The target is a DUF35 domain-containing protein from unclassified Chloroflexota.

Target sequence: MGTLHSLEHPVQAGVWHGSIPLEHRYTAGVAGERFLHGLKEGKIYGTRCAHCDYTYVPARMYCERCLAHLGEQAWLEIGLEGELRSFTEVHLDPSGQRLAKPRWVGLVRLGGASGVLMHNLEGVTPENARVGLAVKAVFRPAKERSGSINDIRHFAPA

Starting minibinder sequence: GERYFAIRPRRSGDRYDVYLAIGDSPAEVEDLIDDPSLEAYASSPTLENAIEFALELARQLSR

Computed backbone of the complex, before any changes:
Amino acid sequence: MGTLHSLEHPVQAGVWHGSIPLEHRYTAGVAGERFLHGLKEGKIYGTRCAHCDYTYVPARMYCERCLAHLGEQAWLEIGLEGELRSFTEVHLDPSGQRLAKPRWVGLVRLGGASGVLMHNLEGVTPENARVGLAVKAVFRPAKERSGSINDIRHFAPA
Amino acid sequence: GERYFAIRPRRSGDRYDVYLAIGDSPAEVEDLIDDPSLEAYASSPTLENAIEFALELARQLSR
């Protein structure tokens, strides 16, 4: 188990820091394969915990809140449309090297999901960028899909 | 080491810079991000966006 350090210190000038190691109960077996296979088909699936009334995307086999097993009946197609909850300009790749071109990253709440999905944005401009902007997943062509989160090329204004 | 992030308002007031570092303590990480040559990993137009981005990124990186 990791230690959660909250961002308790406010917006004033200075340095904020925090470490948020989260424990996830994601089983790679059937849930992982089924979710990723759905992406290869251009579909986004999730799993709903009926006890907590919480729908996970990506799909999970166990509820993070009540630990219930999310079996076959918990699976549902979420759809490709959502709303933009956050947008951020990213300057470095995961290794810390400068990107040739900054990329925009959004947190998207898909219409059937309770949480957010982080992914690249395209077509977001100063004129339309806002929390609540309607967005839609844009997939790579089927021949280029490999069963990964990157099968979604980006989200764009709907 | 553990992953840390820090959020710094720009002096211009129009952006919030997000830094990521790996260290063994908050003090070590603060020393690393005090380097004026260190580039921010990302920047957000509001503190709320920066916080939400950092929290979700931390969730993803802990997998």
């Amino acid at each position: 188990m990791g230690t959660l350090h909250s961002l308790e210190h406010p917006v004033q000038a200075g340095v904020w820091h925090g470490s948020i190691p989260l424990e996830h109960r994601y089983t790679a077996g059937v849930a992982g394969e089924r979710f990723l296979h759905g992406l290869k088909e251009g579909k986004i699936y999730g799993t709903r915990c009926a006890h907590c009334d919480y729908t996970y995307v990506p799909a999970r086999m166990y509820c993070e809140r009540c630990l219930a097993h999310l079996g076959e009946q918990a699976w549902l197609e979420i759809g490709l449309e959502g709303e933009l909850r956050s947008f951020t300009e990213v300057h470095l790749d995961p290794s810390g090297q400068r990107l040739a071109k900054p990329r925009w990253v959004g947190l998207v709440r898909l219409g059937g999901a309770s949480g957010v999905l982080m992914h690249n944005l395209e077509g977001v401009t100063p004129e339309n960028a806002r929390v609540g902007l309607a967005v839609k997943a844009v997939f790579r062509p089927a021949k280029e899909r490999s069963g990964s989160i990157n099968d979604i090329r980006h989200f764009a204004p709907a | 080491g553990e992953r840390y992030f820090a959020i710094r308002p720009r002096r211009s007031g129009d952006r919030y810079d997000v830094y990521l570092a790996i260290g063994d303590s908050p003090a070590e990480v603060e020393d690393l991000i005090d380097d004026p040559s260190l580039e921010a990993y990302a920047s957000s137009p509001t503190l709320e966006n920066a916080i939400e981005f950092a929290l979700e990124l931390a969730r993803q990186l802990s997998r």

All structures here are computed rather than measured, and the effect of each substitution is inferred from how a structure prediction model rates the interface.

## Variant 1: positions 47 and 58

Leu47Met/Ala58Thr, both in the binder's second helix, leaves predicted binding about the same. Leu47 lies against target Val11 and Ala58 against target Ile20. In the variant the binder shifts, so that Met47 meets target Pro10 and Thr58 meets target Trp16. One set of nonpolar contacts appears to be traded for another of similar value, and the starting design remains the template.

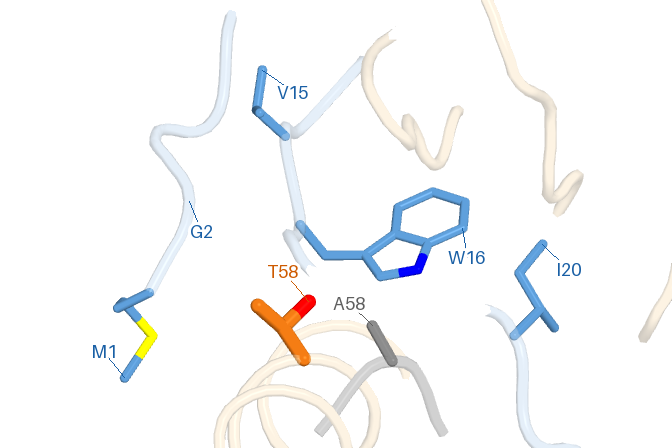
Ala58Thr near target Val15, Trp16 and Ile20, with the old side chain in gray, the new one in orange and the target's residues in blue. Only one of the repeated predictions is pictured each time, with dashes for its possible hydrogen bonds; the text follows the consensus of the predictions, so the two can differ.

## Variant 2: position 10

Arg10Tyr, in the first strand, is predicted to bind better. The arginine has no consistent partner on the target, whereas the tyrosine rests against target Thr3, Leu4 and His5. An aromatic ring offers a broad, rigid surface that may suit this stretch better than a flexible, charged chain.

The binder also repositions: its Arg3 gains side-chain packing and a main-chain hydrogen bond with target Ile20, and its Phe5 reaches target His17. The benefit may therefore lie partly away from the ring. This variant becomes the template.

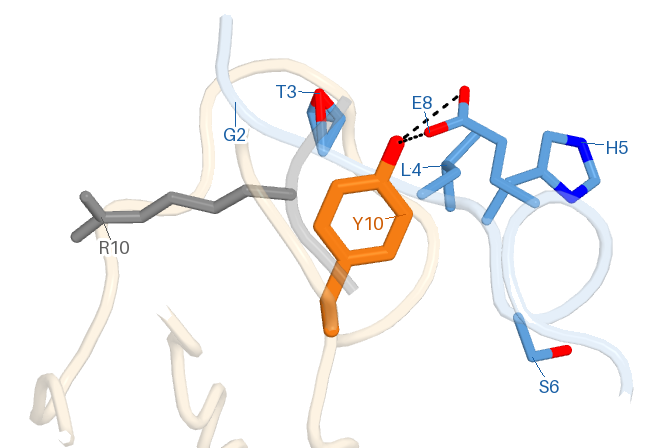
Arg10Tyr beside target Thr3, Leu4 and His5, with the old binder laid onto the new pose.

## Variant 3: positions 39 and 40

With Glu39Gln/Ala40Phe, in the loop before the third strand, the design is far less likely to bind, by the model. In the template, Glu39 forms a salt bridge with target Arg98, and Ala40 only grazes target His91 and Leu92. The variant cannot be placed on the target with confidence. Glutamine lacks the charge for the salt bridge, and phenylalanine may be too bulky for the alanine's place. Either could be responsible, and neither is kept.

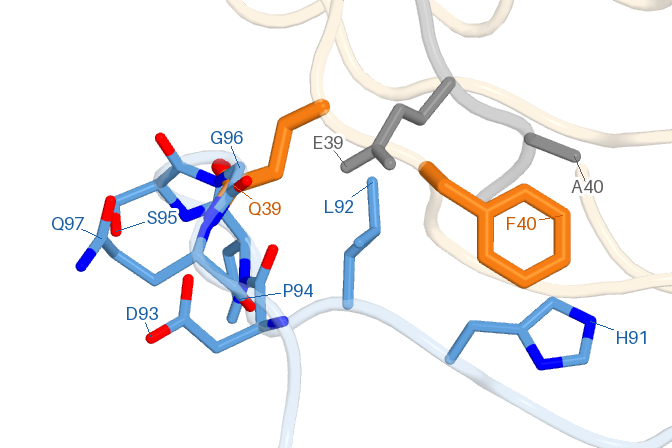
Glu39Gln/Ala40Phe near target His91, Leu92 and Asp93, with the variant laid onto the earlier design's pose.

## Variant 4: positions 43 and 63

Ser43Thr/Arg63Gln is superior by the score. Ser43, in the third strand, pairs through its backbone with target Glu89 and both hydrogen-bonds to and packs against target His91. Threonine preserves all of this and adds a backbone hydrogen bond to His91. Its branched side chain is also generally well suited to strands.

At the binder's C-terminus, Arg63 lies against target Arg25 and close to the like charge of target Arg60. Gln63 removes that likely repulsion and makes a backbone hydrogen bond with target His24. Either substitution could account for the gain, and both enter the template.

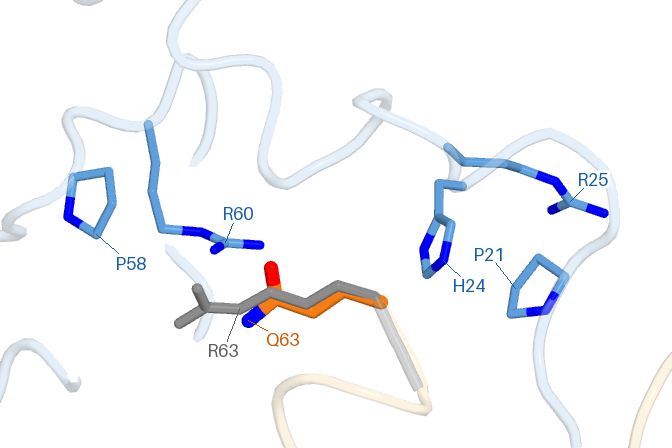
Arg63Gln among target His24, Arg25 and Arg60.

## Variant 5: positions 57 and 61

Leu57Tyr/Leu61Phe, late in the second helix, is predicted to bind much more weakly. Tyr57 packs against target Met118, which Leu57 only brushes, but Phe61 loosens the contact that Leu61 has with target Ile20.

The binder shifts, and its Arg3, Tyr4 and Phe5 lose their respective contacts with target Ile20, Ser19 and His17. New ones, from binder Glu2 to target His17 and from binder Tyr4 to target Val15, evidently do not compensate. The two rings may take more room than this part of the interface offers, and the template keeps its leucines.

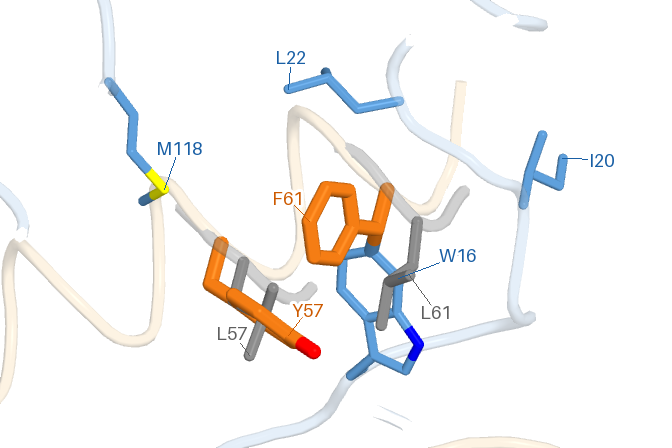
Leu57Tyr/Leu61Phe beside target Ile20, Leu22 and Met118.

## Variant 6: positions 49 and 63

Asn49Ile/Gln63Arg makes no appreciable difference to the prediction. Ile49, early in the second helix, sits against target Ser86 just as the asparagine does, and nearby binder Glu52 gains packing with target Leu107. The restored Arg63 gives up the hydrogen bond to target His24 and only skims target Pro21 and Arg25. Either both substitutions matter little or their effects cancel. The template is unchanged.

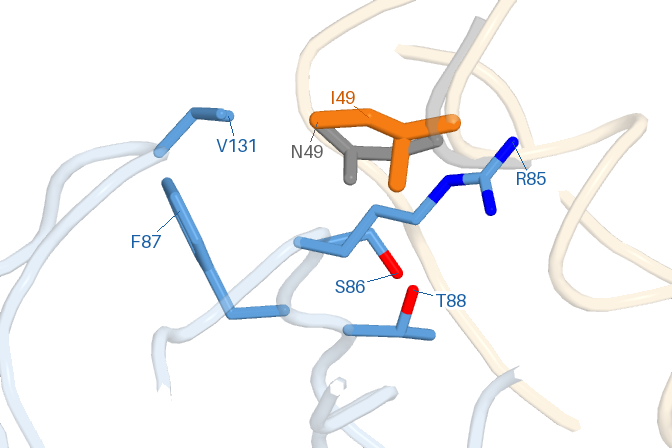
Asn49Ile next to target Arg85, Ser86 and Phe87.

## Variant 7: positions 52 and 53

Glu52Thr/Phe53Leu, in the middle of the second helix, is expected to hurt badly. In the template, Phe53 covers a largely hydrophobic patch formed by target Thr88, Val90, Val105 and Met118, while Glu52 lies lightly against target Arg85, Ser86 and Leu107. The variant has no reliable binding position.

Leucine probably cannot fill the space the ring occupies. However, threonine also removes a negative charge near target Arg85 and is a poorer helix former, so the loss cannot be assigned to position 53 alone. Both substitutions are dropped.

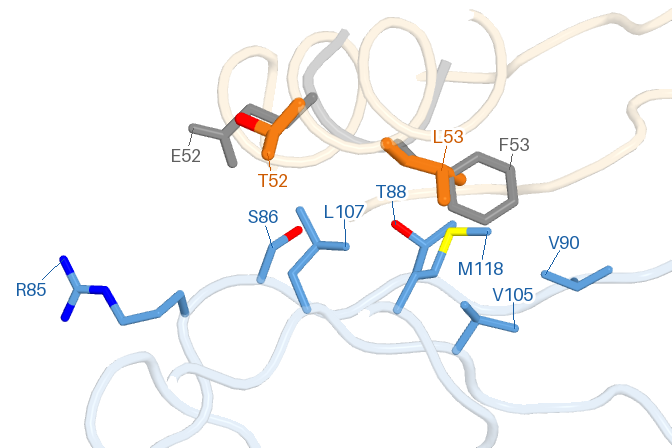
Glu52Thr/Phe53Leu over target Arg85, Thr88, Val90, Val105, Leu107 and Met118.

## Variant 8: position 2

The single substitution Glu2Arg, at the binder's N-terminus, is far inferior by the score. Glu2 makes only glancing contact with the target loop from Ser19 to Leu22, and Arg2 finds no lasting partner. The binder moves, separating its Arg3 from target Ile20 and its Tyr4 from target Ser19, although its Leu20 gains target Trp16 and its Glu39 gains target Leu92.

The glutamate's own contacts do not explain so large a loss. Reversing the charge next to binder Arg3 may unsettle the whole terminal segment. Glu2 stays.

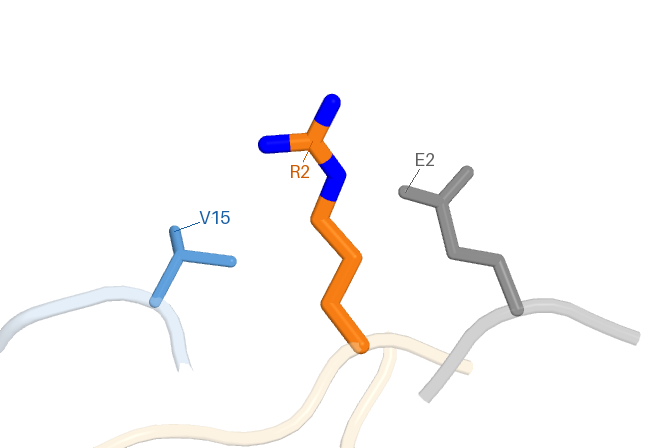
Glu2Arg and target Val15, with the old binder laid onto the new pose.

## Variant 9: positions 49 and 58

Asn49Gln/Ala58Met is predicted to bind more tightly. Asn49 packs only against target Ser86. Glutamine, longer by one methylene, also reaches target Phe87 and Val131 and hydrogen-bonds to the backbone of Phe87. An exposed strand backbone is a natural partner for a side-chain amide.

Further along the helix, Met58 lies against target Trp16, where the template's alanine has no regular contact. Binder Glu52 also gains target Leu107, while binder Gln60 loses target Met118. This comparison alone does not separate the two substitutions, and both are carried forward.

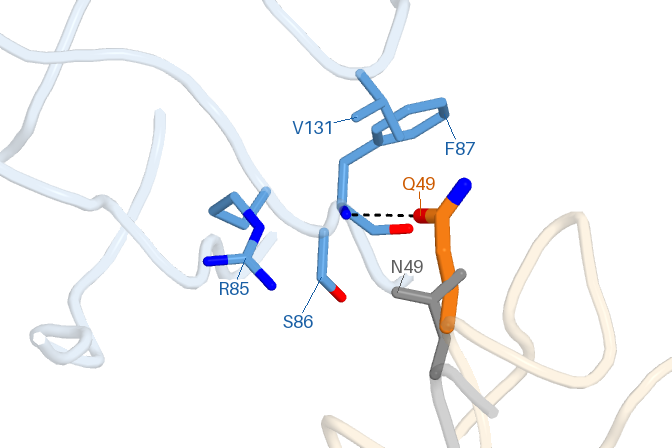
Asn49Gln beside target Ser86, Phe87 and Val131.

## Variant 10: position 55

The design carrying Leu55Arg, in the second helix, is predicted to bind worse. Neither side chain has a steady contact with the target, so the effect appears indirect. The binder shifts, its Glu2 leaving target Ser19 and its Arg3 and Ile22 leaving target Ile20. A charged residue in place of leucine may disturb the packing that positions the helix. The template retains Leu55.

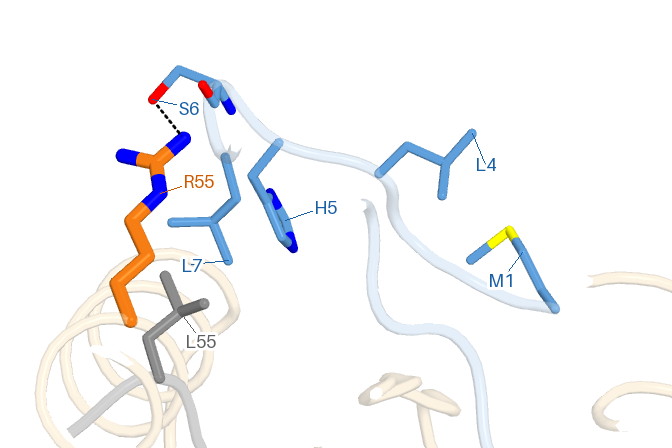
Leu55Arg near target Leu4, His5 and Leu7.

## Variant 11: positions 51 and 58

Ile51Pro/Met58Gln makes binding much less likely, by the model. Little is lost in direct contacts: Gln58 lies against target Trp16 as Met58 does, and Pro51 grazes the same residue, whereas Ile51 has no regular target partner. Binder Ile7 even gains contact with that tryptophan.

The likelier cause is structural, since proline lacks the backbone NH needed within a helix and tends to bend it. A contribution from Gln58 cannot be excluded, and neither substitution is adopted.

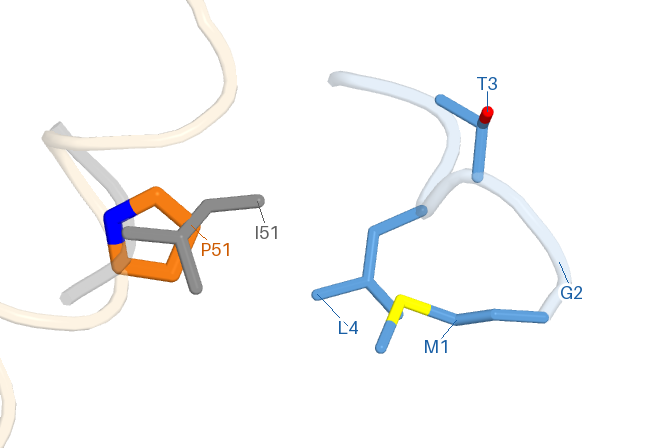
Ile51Pro near target Met1, Thr3 and Leu4.

## Variant 12: position 58

Returning to alanine with Met58Ala leaves the design essentially level with the template by the score. The contact with target Trp16 disappears at no evident cost. Because this variant still carries Gln49, it suggests that the gain in variant 9 comes mainly from the glutamine. Met58 remains in the template, though it appears dispensable.

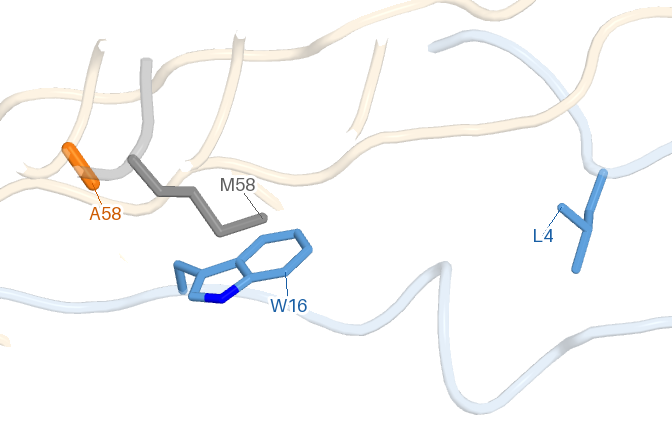
Met58Ala beside target Leu4 and Trp16.

## Variant 13: positions 15 and 44

Arg15Ser/Ser44Glu is predicted to bind far worse. Arg15, in the second strand, is only marginally in touch with target His91, whereas Ser44, in the third, hydrogen-bonds to target Thr88. The model finds no convincing placement for the variant. A long, charged glutamate may not fit where a small hydroxyl meets the target strand, although the loss of Arg15 could also matter. The template stands.

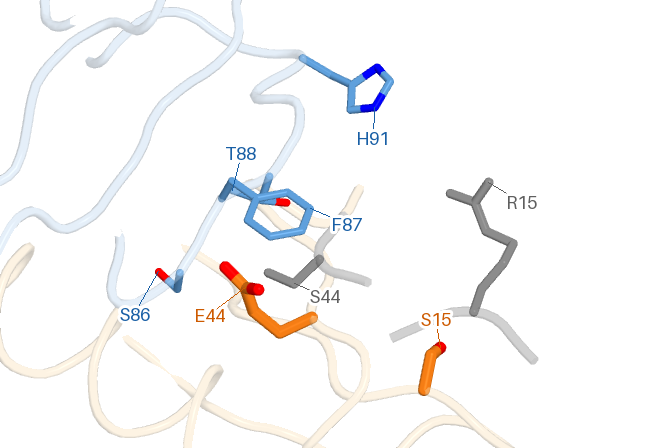
Arg15Ser/Ser44Glu near target Phe87, Thr88 and His91.

## Variant 14: positions 56 and 61

Glu56Ser/Leu61Phe is inferior by the score. Although charged at its tip, Glu56 is long enough to pack against target Leu107, Val116 and Met118, and serine reaches only Leu107. Binder Gln49 also loses target Val131.

Phe61 here packs against target Ile20, which the template's leucine only brushes, and binder Leu57 gains target Met118. Reduced coverage at position 56 is a plausible cause, but Phe61 is also present in the unfavorable variant 5 and may share the responsibility. Neither substitution is kept.

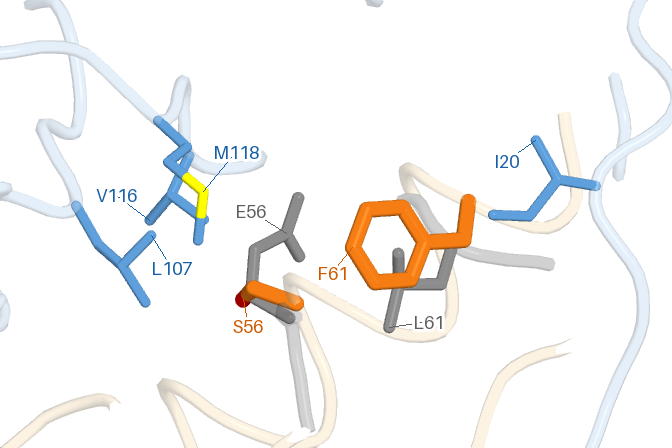
Glu56Ser/Leu61Phe with target Ile20, Leu107, Val116 and Met118.

## Variant 15: position 41

Tyr41Glu, in the third strand, is expected to hurt greatly. Tyr41 lies across target Val90 and Leu92 while its backbone pairs with target His91. Glutamate preserves the backbone bond and the Leu92 contact but loses Val90.

Binder Phe53 also parts from target Val105, and binder Arg3 moves from target Ile20 to Leu22, while binder Gln60 regains target Met118. Strand pairing alone thus seems insufficient, and this nonpolar surface probably suits a ring much better than a carboxylate. Tyr41 is retained.

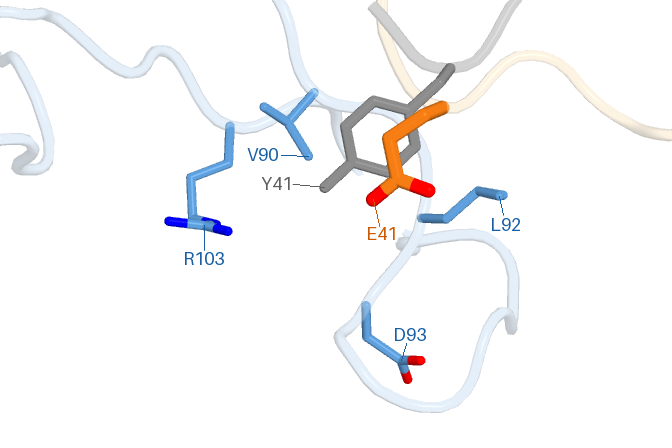
Tyr41Glu against target Val90 and Leu92, with Asp93 and Arg103 nearby.

## Variant 16: position 51

Ile51Gln is predicted to bind more weakly. Neither residue contacts the target consistently, yet the binder shifts, its Ile22 losing target Ile20 and its Glu39 gaining target Leu92. Glutamine is readily accommodated in helices, so the result suggests that the hydrophobic isoleucine itself matters, perhaps in supporting the binder's fold. Its removal may also contribute to the loss in variant 11. The template keeps Ile51.

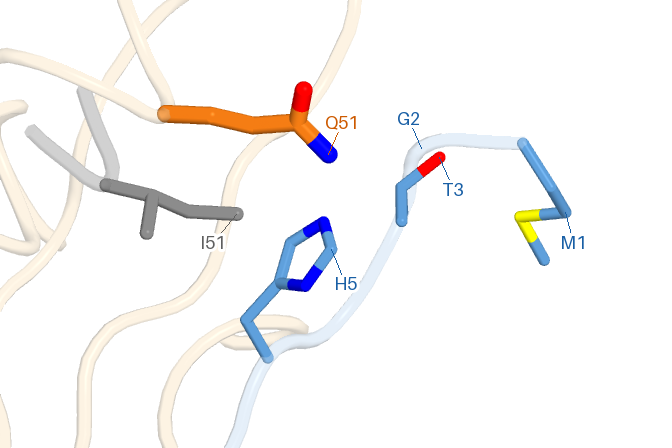
Ile51Gln near target Met1, Thr3 and His5.

## The final design

The best design overall is variant 9, which carries Arg10Tyr/Ser43Thr/Asn49Gln/Ala58Met/Arg63Gln. It is predicted to bind far better than the starting design, and its interface is modelled with confidence.

Final sequence: GERYFAIRPYRSGDRYDVYLAIGDSPAEVEDLIDDPSLEAYATSPTLEQAIEFALELMRQLSQ

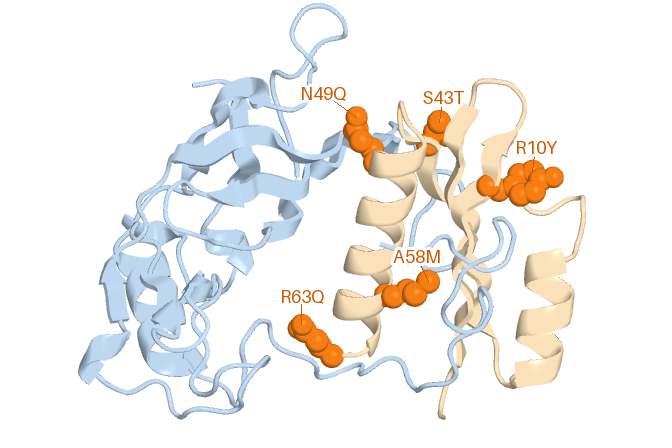
The whole final complex, with the target in pale blue, the binder in pale orange and the side chains that differ from the start as orange spheres.

## What the target asks of a binder

The predictions favor a binder strand paired with target Glu89 and His91. Along it, they favor an aromatic residue at position 41 over target Val90 and Leu92, and small hydroxyl side chains at 43 and 44 for target His91 and Thr88. In the adjoining helix, Phe53 covers the patch around target Val105 and Met118, the long Glu56 extends that coverage, and Gln49 reaches the backbone of target Phe87. Binder Glu39 and Glu52 complement target Arg98 and Arg85, and a neutral residue at 63 avoids a like charge near target Arg60. Of these positions, only 41 and, indirectly, 49 are tested in isolation.

A second contact area joins binder Arg3, Phe5 and Ile22 to target Ile20, and several unfavorable variants loosen it. Tyrosine is favored over arginine at position 10, although its direct contacts are not prominent in the final model. Position 58 is comparatively tolerant.

The predictions argue against arginine at position 2, glutamate at 41, and polar replacements for Ile51 and Leu55, even though those two have no steady contact with the target. With less certainty, because the substitutions come in pairs, they also argue against proline within the helix, smaller side chains at 53 and 56, glutamate at 44, and aromatic bulk at 40, 57 and 61.